# Designing a minibinder for RecX

How can a small helical protein grip a surface crowded with positive charge? This site on the regulatory protein RecX from Methylomarinovum mixes arginines and lysines with a few hydrophobic residues. Arginine offers both a charged tip and a long stem to pack against, so a binder has charge and shape to match at once.

Target sequence: MRKLTARGFDAELTREVIDALRSRGWQDDARFVESFVRSRLQRGHGPLRVRFELRGKGVDDAVIEAVLAEMAPDWSEAAARACRRKFGDGPASDRNEYARRWRFLARRGFDSEQIRSVLDKP

Starting binder, 63 residues: NPSPEEKAQMALYQDYLANGFSPKAARKIVMIFALEFANGGEELDDDELEAFDEDLGDFADNQ

Computed backbone of the complex, before any changes:
């Protein structure tokens, strides 16, 4: 309370305005995050990259995680699509190709479980 | 105080560590994302990425 009035503002009115702006900001951020996530899924980006870019834009982690939980994207399927688009169908033929595919999916922001779901299948 | 981008880089590094990537691999990936973010989100091409591939054993497979 005392910190908000250090500049001579009416503390009660100032708090009411800040609360209203915060509420609107969260709704606008959630809509932005949903659109952003949908766009990045189309580009073949993984969840670690999506979180990184949203954090870099100043979006609160609570909003990011709430929207991701609501959307529940199938990141393993997204990783599989990205892999097929880049390397075609079929498993890696040797250890060097496996490592190349791993690096590609890691650079797209997929986590290790999602990468293994794609590369370690029979 | 760190900027939103610096906070995002620190969180990304921790995310990759938590997912079993080695510290060296995590640092390389953070650098790649930071460069692409600074370039307006445009992905680096294969020639630009070649400099990051010299240590193939650095990418984690839970070692």
């Amino acid at each position: 309370m005392r910190k908000l009035t250090a500049r001579g503002f009416d503390a009660e009115l100032t708090r009411e305005v800040i609360d209203a702006l915060r509420s609107r900001g969260w709704q606008d951020d959630a809509r932005f995050v949903e659109s952003f996530v949908r766009s990045r899924l189309q580009r073949g980006h993984g969840p670690l990259r999506v979180r990184f870019e949203l954090r870099g834009k100043g979006v609160d982690d609570a909003v990011i995680e709430a929207v991701l939980a609501e959307m529940a994207p199938d990141w393993s399927e997204a990783a599989a699509r990205a892999c097929r688009r880049k390397f075609g169908d079929g498993p890696a033929s040797d250890r060097n190709e496996y490592a190349r595919r791993w690096r590609f999916l890691a650079r797209r922001g997929f986590d290790s479980e999602q990468i293994r779901s794609v590369l370690d299948k029979p | 105080n760190p900027s939103p981008e610096e906070k995002a880089q620190m969180a990304l590094y921790q995310d990759y560590l938590a997912n079993g990537f080695s510290p060296k691999a995590a640092r390389k990936i953070v650098m790649i994302f930071a460069l692409e973010f600074a370039n307006g989100g445009e992905e680096l091409d294969d020639d630009e990425l070649e400099a990051f591939d010299e240590d193939l054993g650095d990418f984690a497979d839970n070692q």

All structures and outcomes here are computed, so every statement about binding is a prediction, not a measurement. Each step makes replacements in the binder and compares the result with the running best.

## Step 1

What does D15N+Y16H+F33N do to the starting design?

Prediction: Binding is far weaker, and the start remains the running best. In helix 1, D15 forms a salt bridge with target R55, and Y16 hydrogen-bonds to the backbone of target A106. In helix 2, F33 lies against target R49, F52, R107 and G109. The variant has no reliable pose, plausibly because it gives up a charge and much nonpolar surface together.

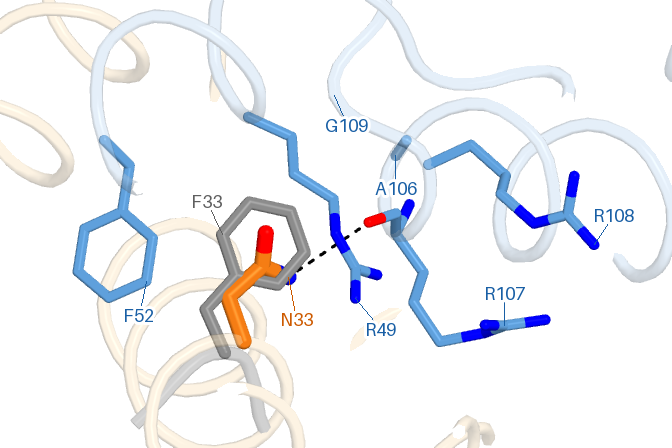
F33N near target R49, F52, R107 and G109, with the old side chain gray, the new one orange and target residues blue. Dashes in these pictures mark polar contacts in a single prediction; the discussion ignores those that don't recur across predictions.

## Step 2

How does D15E+E43D fare?

Prediction: The design binds better and becomes the running best. The longer E15 still touches target L48 and pairs with R55. In the loop after helix 2, the shorter D43 keeps the hydrogen bond to target H45 and the salt bridge to R108, and adds a bridge to R49. Binder N19 also gains hydrogen bonds to target S112. An acid shared between arginines could explain the gain, though neither replacement is tested alone.

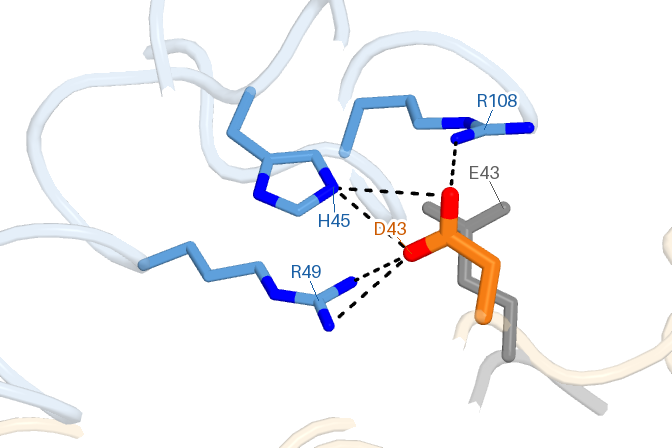
E43D beside target H45, R49 and R108.

## Step 3

What follows from F21L+I29E?

Prediction: This is a large loss, and both replacements are dropped. F21, in the loop after helix 1, rests on target A106, which I29 in helix 2 only grazes. The variant cannot be placed with confidence. Shrinking one hydrophobic side chain and charging another may disturb this nonpolar contact or the binder's own core.

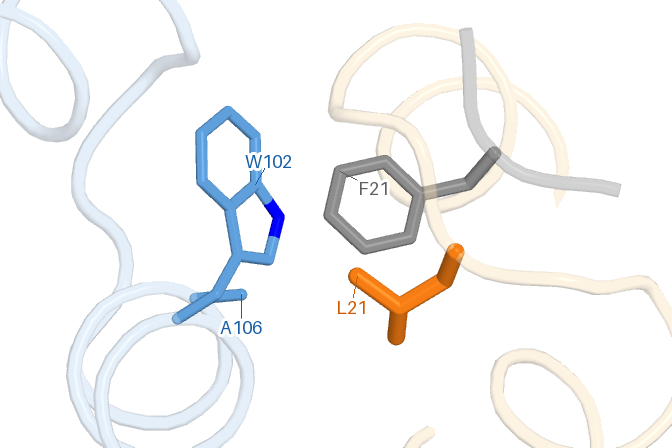
F21L near target W102 and A106.

## Step 4

What is the effect of A8M+L56W?

Prediction: The modelled interface deteriorates sharply, so the running best stands. In helix 1, M8 adds target G56 to alanine's contacts with F52 and R55. In helix 3, W56 keeps target R103 and reaches R107. However, binder A11 loses target R55, binder F33 loses target G109, and binder E36 stops packing against target R49. The added bulk may push neighboring contacts apart.

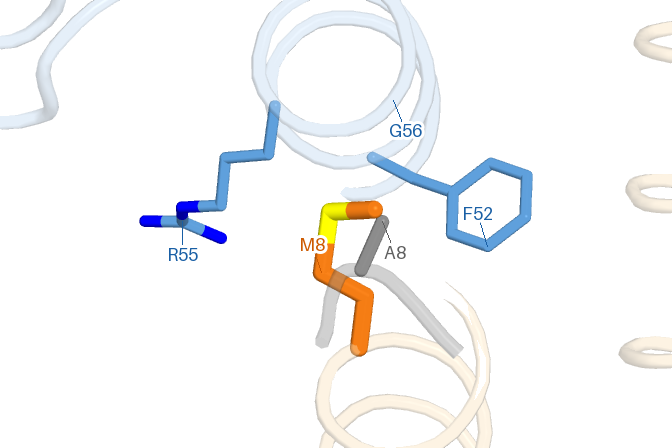
A8M beside target F52, R55 and G56.

## Step 5

How does F33Y+L49I+A60R compare?

Prediction: It is far inferior by the score and is set aside. Y33 gains hydrogen bonds to the backbone of target R107 and G109, and I49 in helix 3 touches target R107 as leucine does. In the tail, A60 rests on target A99 and W102, whereas R60 only brushes W102. Binder N19 loses its hydrogen bonds to target S112. New hydrogen bonds need not pay, perhaps because burying a hydroxyl costs it its contact with water.

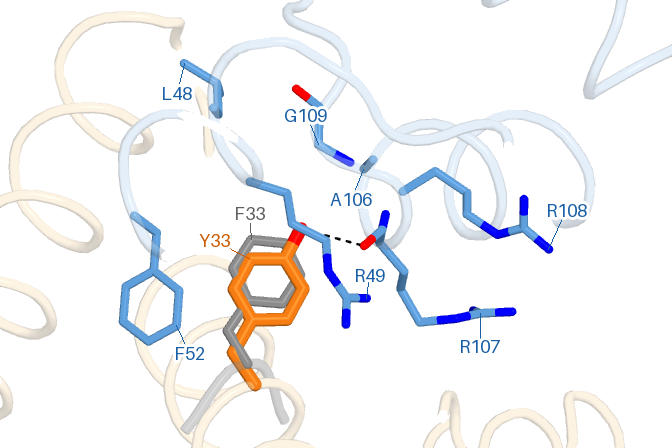
F33Y among target R49, F52, R107 and G109.

## Step 6

What happens with N19R+I32A+F59Q?

Prediction: The variant binds much worse and is discarded. In the running best, N19 at the end of helix 1 hydrogen-bonds to target S112, I32 in helix 2 leans on target R107, and F59 in the tail meets target W102. No dependable pose emerges after the change. Arginine may fit poorly in asparagine's place, while the other replacements remove hydrophobic surface.

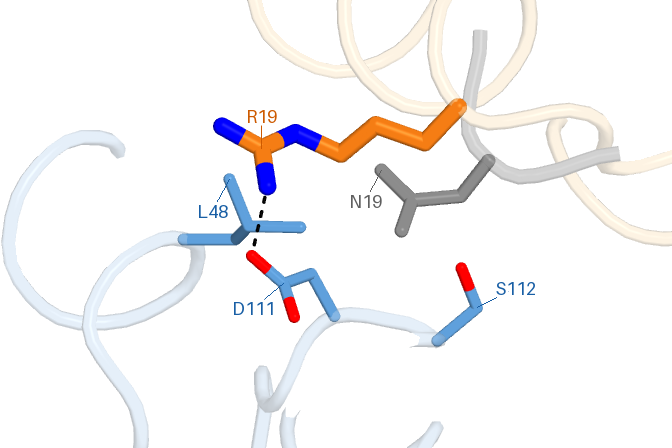
N19R near target L48, D111 and S112.

## Step 7

Where does L12Y+E36R+L49I lead?

Prediction: Binding is much weaker, and nothing carries forward. L12 in helix 1 sits against target L48 and F52, E36 in helix 2 pairs with target R49, and binder L49 touches target R107. The variant's placement is uncertain. E36R puts a positive charge where an acid faced arginine, a likely penalty, and tyrosine may crowd leucine's space.

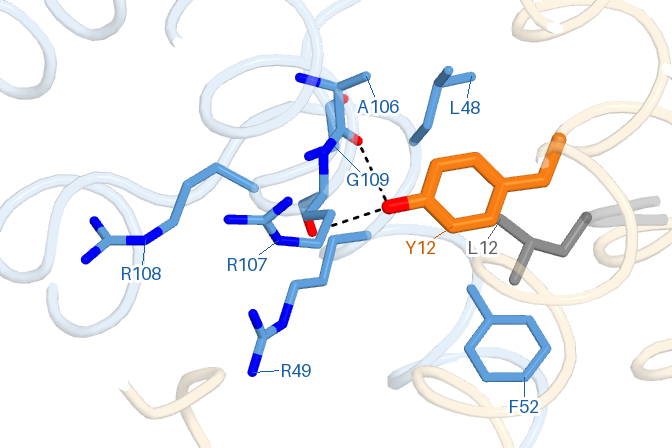
L12Y near target L48, R49 and F52.

## Step 8

What does A8L+E50L do?

Prediction: The result is a heavy loss, leaving the running best unchanged. A8 fits against target F52 and R55, while E50 in helix 3 forms a salt bridge with target R100. The variant finds no convincing pose. Both this step and step 4 enlarge position 8, which suggests limited room there, although each includes another replacement.

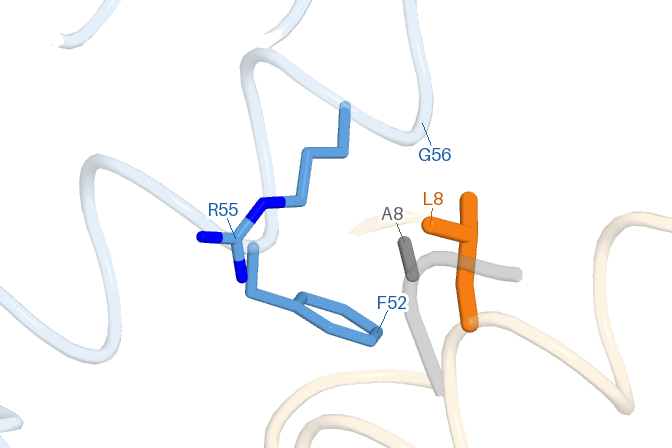
A8L beside target F52, R55 and G56.

## Step 9

What comes of N19D+F33M+A60L?

Prediction: The modelled interface improves, and this design takes over as the running best. D19 keeps the hydrogen bonds to target S112, despite lying near the like charge of target D111. M33 retains target R49 and F52 but gives up R107 and G109. L60 trades target A99 and W102 for a faint touch on R103. Binder D43 now packs against target R108, and binder E50 loses its bridge to target R100.

These contacts do not clearly explain the gain. Flexible methionine may settle more easily, or the extra negative charge may suit the basic site overall.

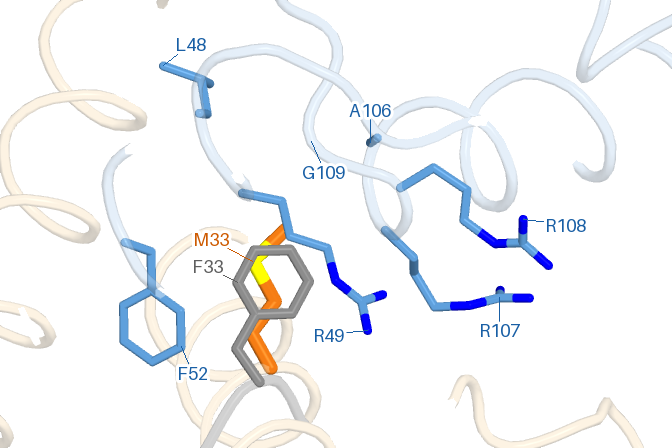
F33M among target R49, F52, R107 and G109.

## Step 10

How does K28A+G57N fare?

Prediction: Binding is about the same, so the running best stays. Position 28 in helix 2 has no lasting target contact as lysine or alanine. N57, just past helix 3, adds a hydrogen bond to target R103, while binder D43 stops packing against target R108. An exposed hydrogen bond may offer little over bonding to water.

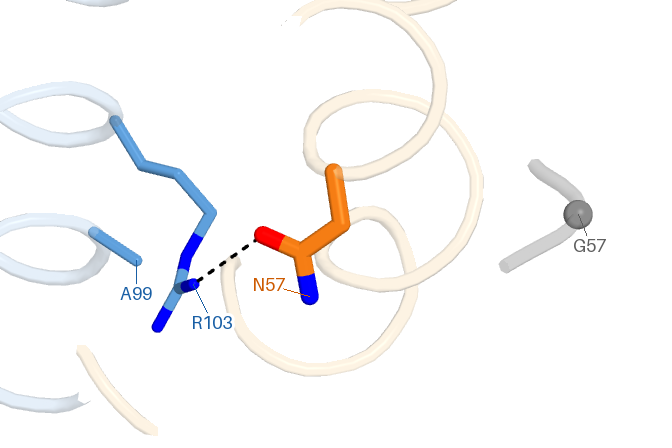
G57N near target A99 and R103, with the old binder laid onto the new pose.

## Step 11

What is the effect of E15D+I32M?

Prediction: The design is far inferior by the score and is not kept. D15 still touches target L48 and pairs with R55, and M32 meets target R107 as isoleucine does. The unchanged partners leave the loss unexplained. Glutamate's reach or isoleucine's branched shape may matter, but this pair cannot tell us which.

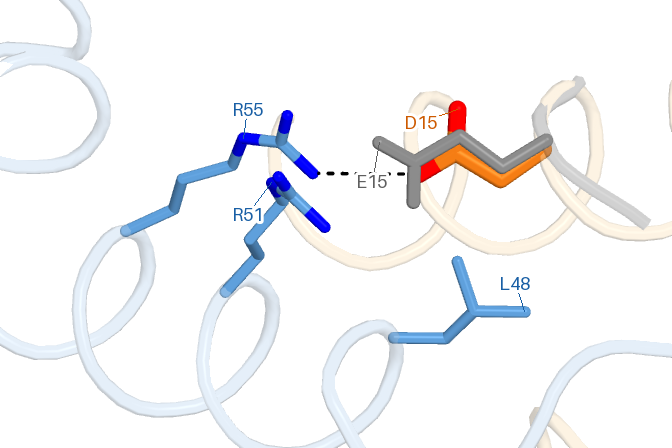
E15D beside target L48, R51 and R55.

## Step 12

What follows from M33F+L49F?

Prediction: Binding is weaker, so the binder keeps M33 and L49. F33 regains target R107 and G109, and F49 lies against target R107 as leucine does. Binder E36 adds a salt bridge to that arginine, but binder D43 no longer packs against target R108. Two rings around one arginine may crowd it. The loss is consistent with a preference for M33, without isolating it.

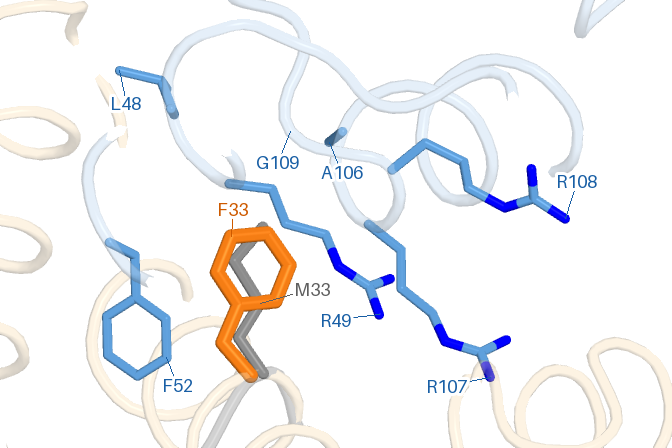
M33F among target R49, F52, R107 and G109.

## Step 13

How does M31E+G57N compare?

Prediction: The score is essentially level, and neither replacement is adopted. Position 31 in helix 2 makes no steady contact with RecX before or after. N57 again hydrogen-bonds to target R103, again without an overall benefit. An added acid seems to do little without a partner.

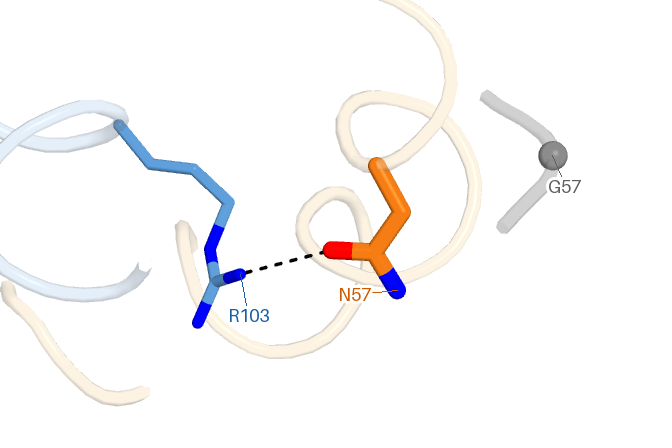
G57N beside target R103, with the old binder laid onto the new pose.

## Step 14

What happens with E50A+A51P?

Prediction: There is no appreciable change in binding, and the running best holds. Neither of these helix 3 positions holds a target contact in either design. Proline usually disrupts a helix, so its tolerance here suggests that the interface depends little on this stretch's exact shape.

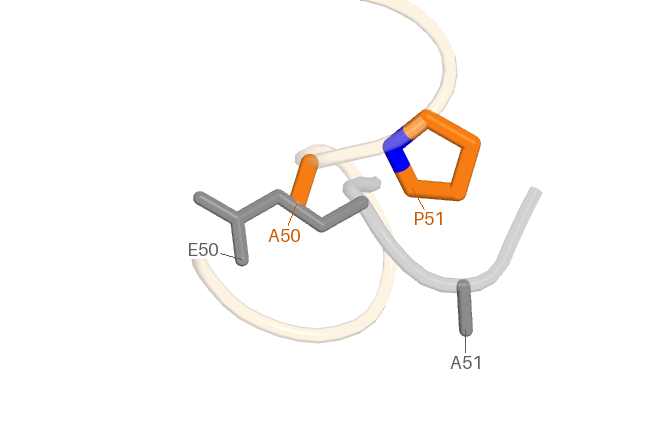
E50A+A51P, with no target residue close enough to be drawn.

## Step 15

What does P4Q+E5R+L12M do?

Prediction: The variant binds far worse and is left behind. At the start of helix 1, P4 and E5 only skim the region around target G56, whereas L12 sits against target L48 and F52. No trustworthy pose results. Methionine may fill leucine's space poorly, or the new arginine may be repelled by the basic surface.

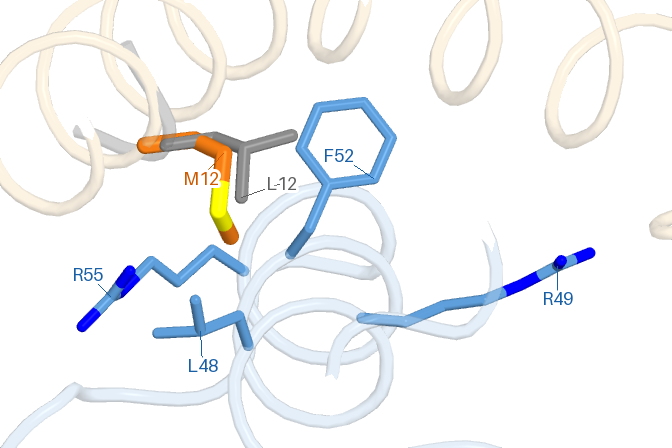
L12M near target L48, R49, F52 and R55.

## Step 16

Where does I32Q+M33W+Q63W lead?

Prediction: It brings a large loss and is not carried forward. I32 leans on target R107, M33 lies against target R49 and F52, and the terminal Q63 has no lasting contact. The variant's pose is unresolved. Glutamine makes a packing position polar, and tryptophan may be too large for methionine's space.

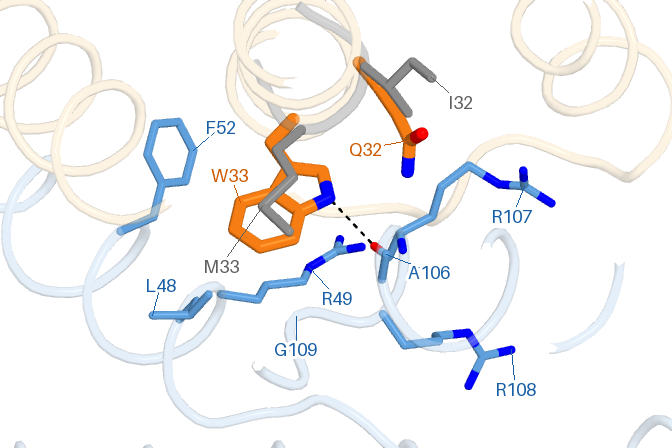
M33W+I32Q near target R49, F52 and R107.

## What this target wants from a binder

The overall best comes from step 9 and carries D15E+N19D+F33M+E43D+A60L. It is predicted to bind far better than the start, with a confidently modelled interface.

Final sequence: NPSPEEKAQMALYQEYLADGFSPKAARKIVMIMALEFANGGEDLDDDELEAFDEDLGDFLDNQ

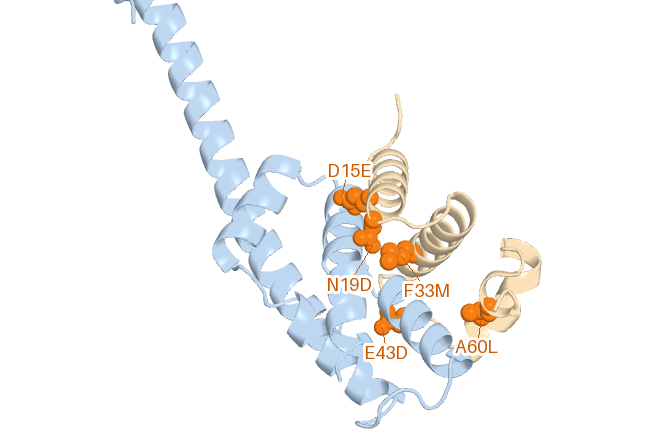
The whole final complex, with the target pale blue, the binder pale orange and side chains that differ from the start as orange spheres.

The predictions favor a closely fitted hydrophobic patch. Binder A8, L12, M33 and F37 gather around target F52, with a small side chain at 8 and moderate nonpolar ones at 12 and 33. Binder Y16 and F21 cover target A106, the tyrosine also bonding to its backbone, while aliphatic I32 and L49 lean on target R107.

Around that patch, they favor acids with specific partners. Binder E15 pairs with target R55, binder E36 with target R49, binder D43 with target R49 and R108, and binder D46 with target K86 and R107. Binder D19 supplies a short hydrogen-bonding side chain for target S112.

The predictions argue against extra bulk at binder positions 8, 12 and 33, polar substitutes for hydrophobic contacts, and new arginines. Because replacements come in groups, these cautions are inferences from patterns. The changes tried at binder positions 28, 31, 51 and 57 make little predicted difference, and added contacts alone are a poor guide to a better design.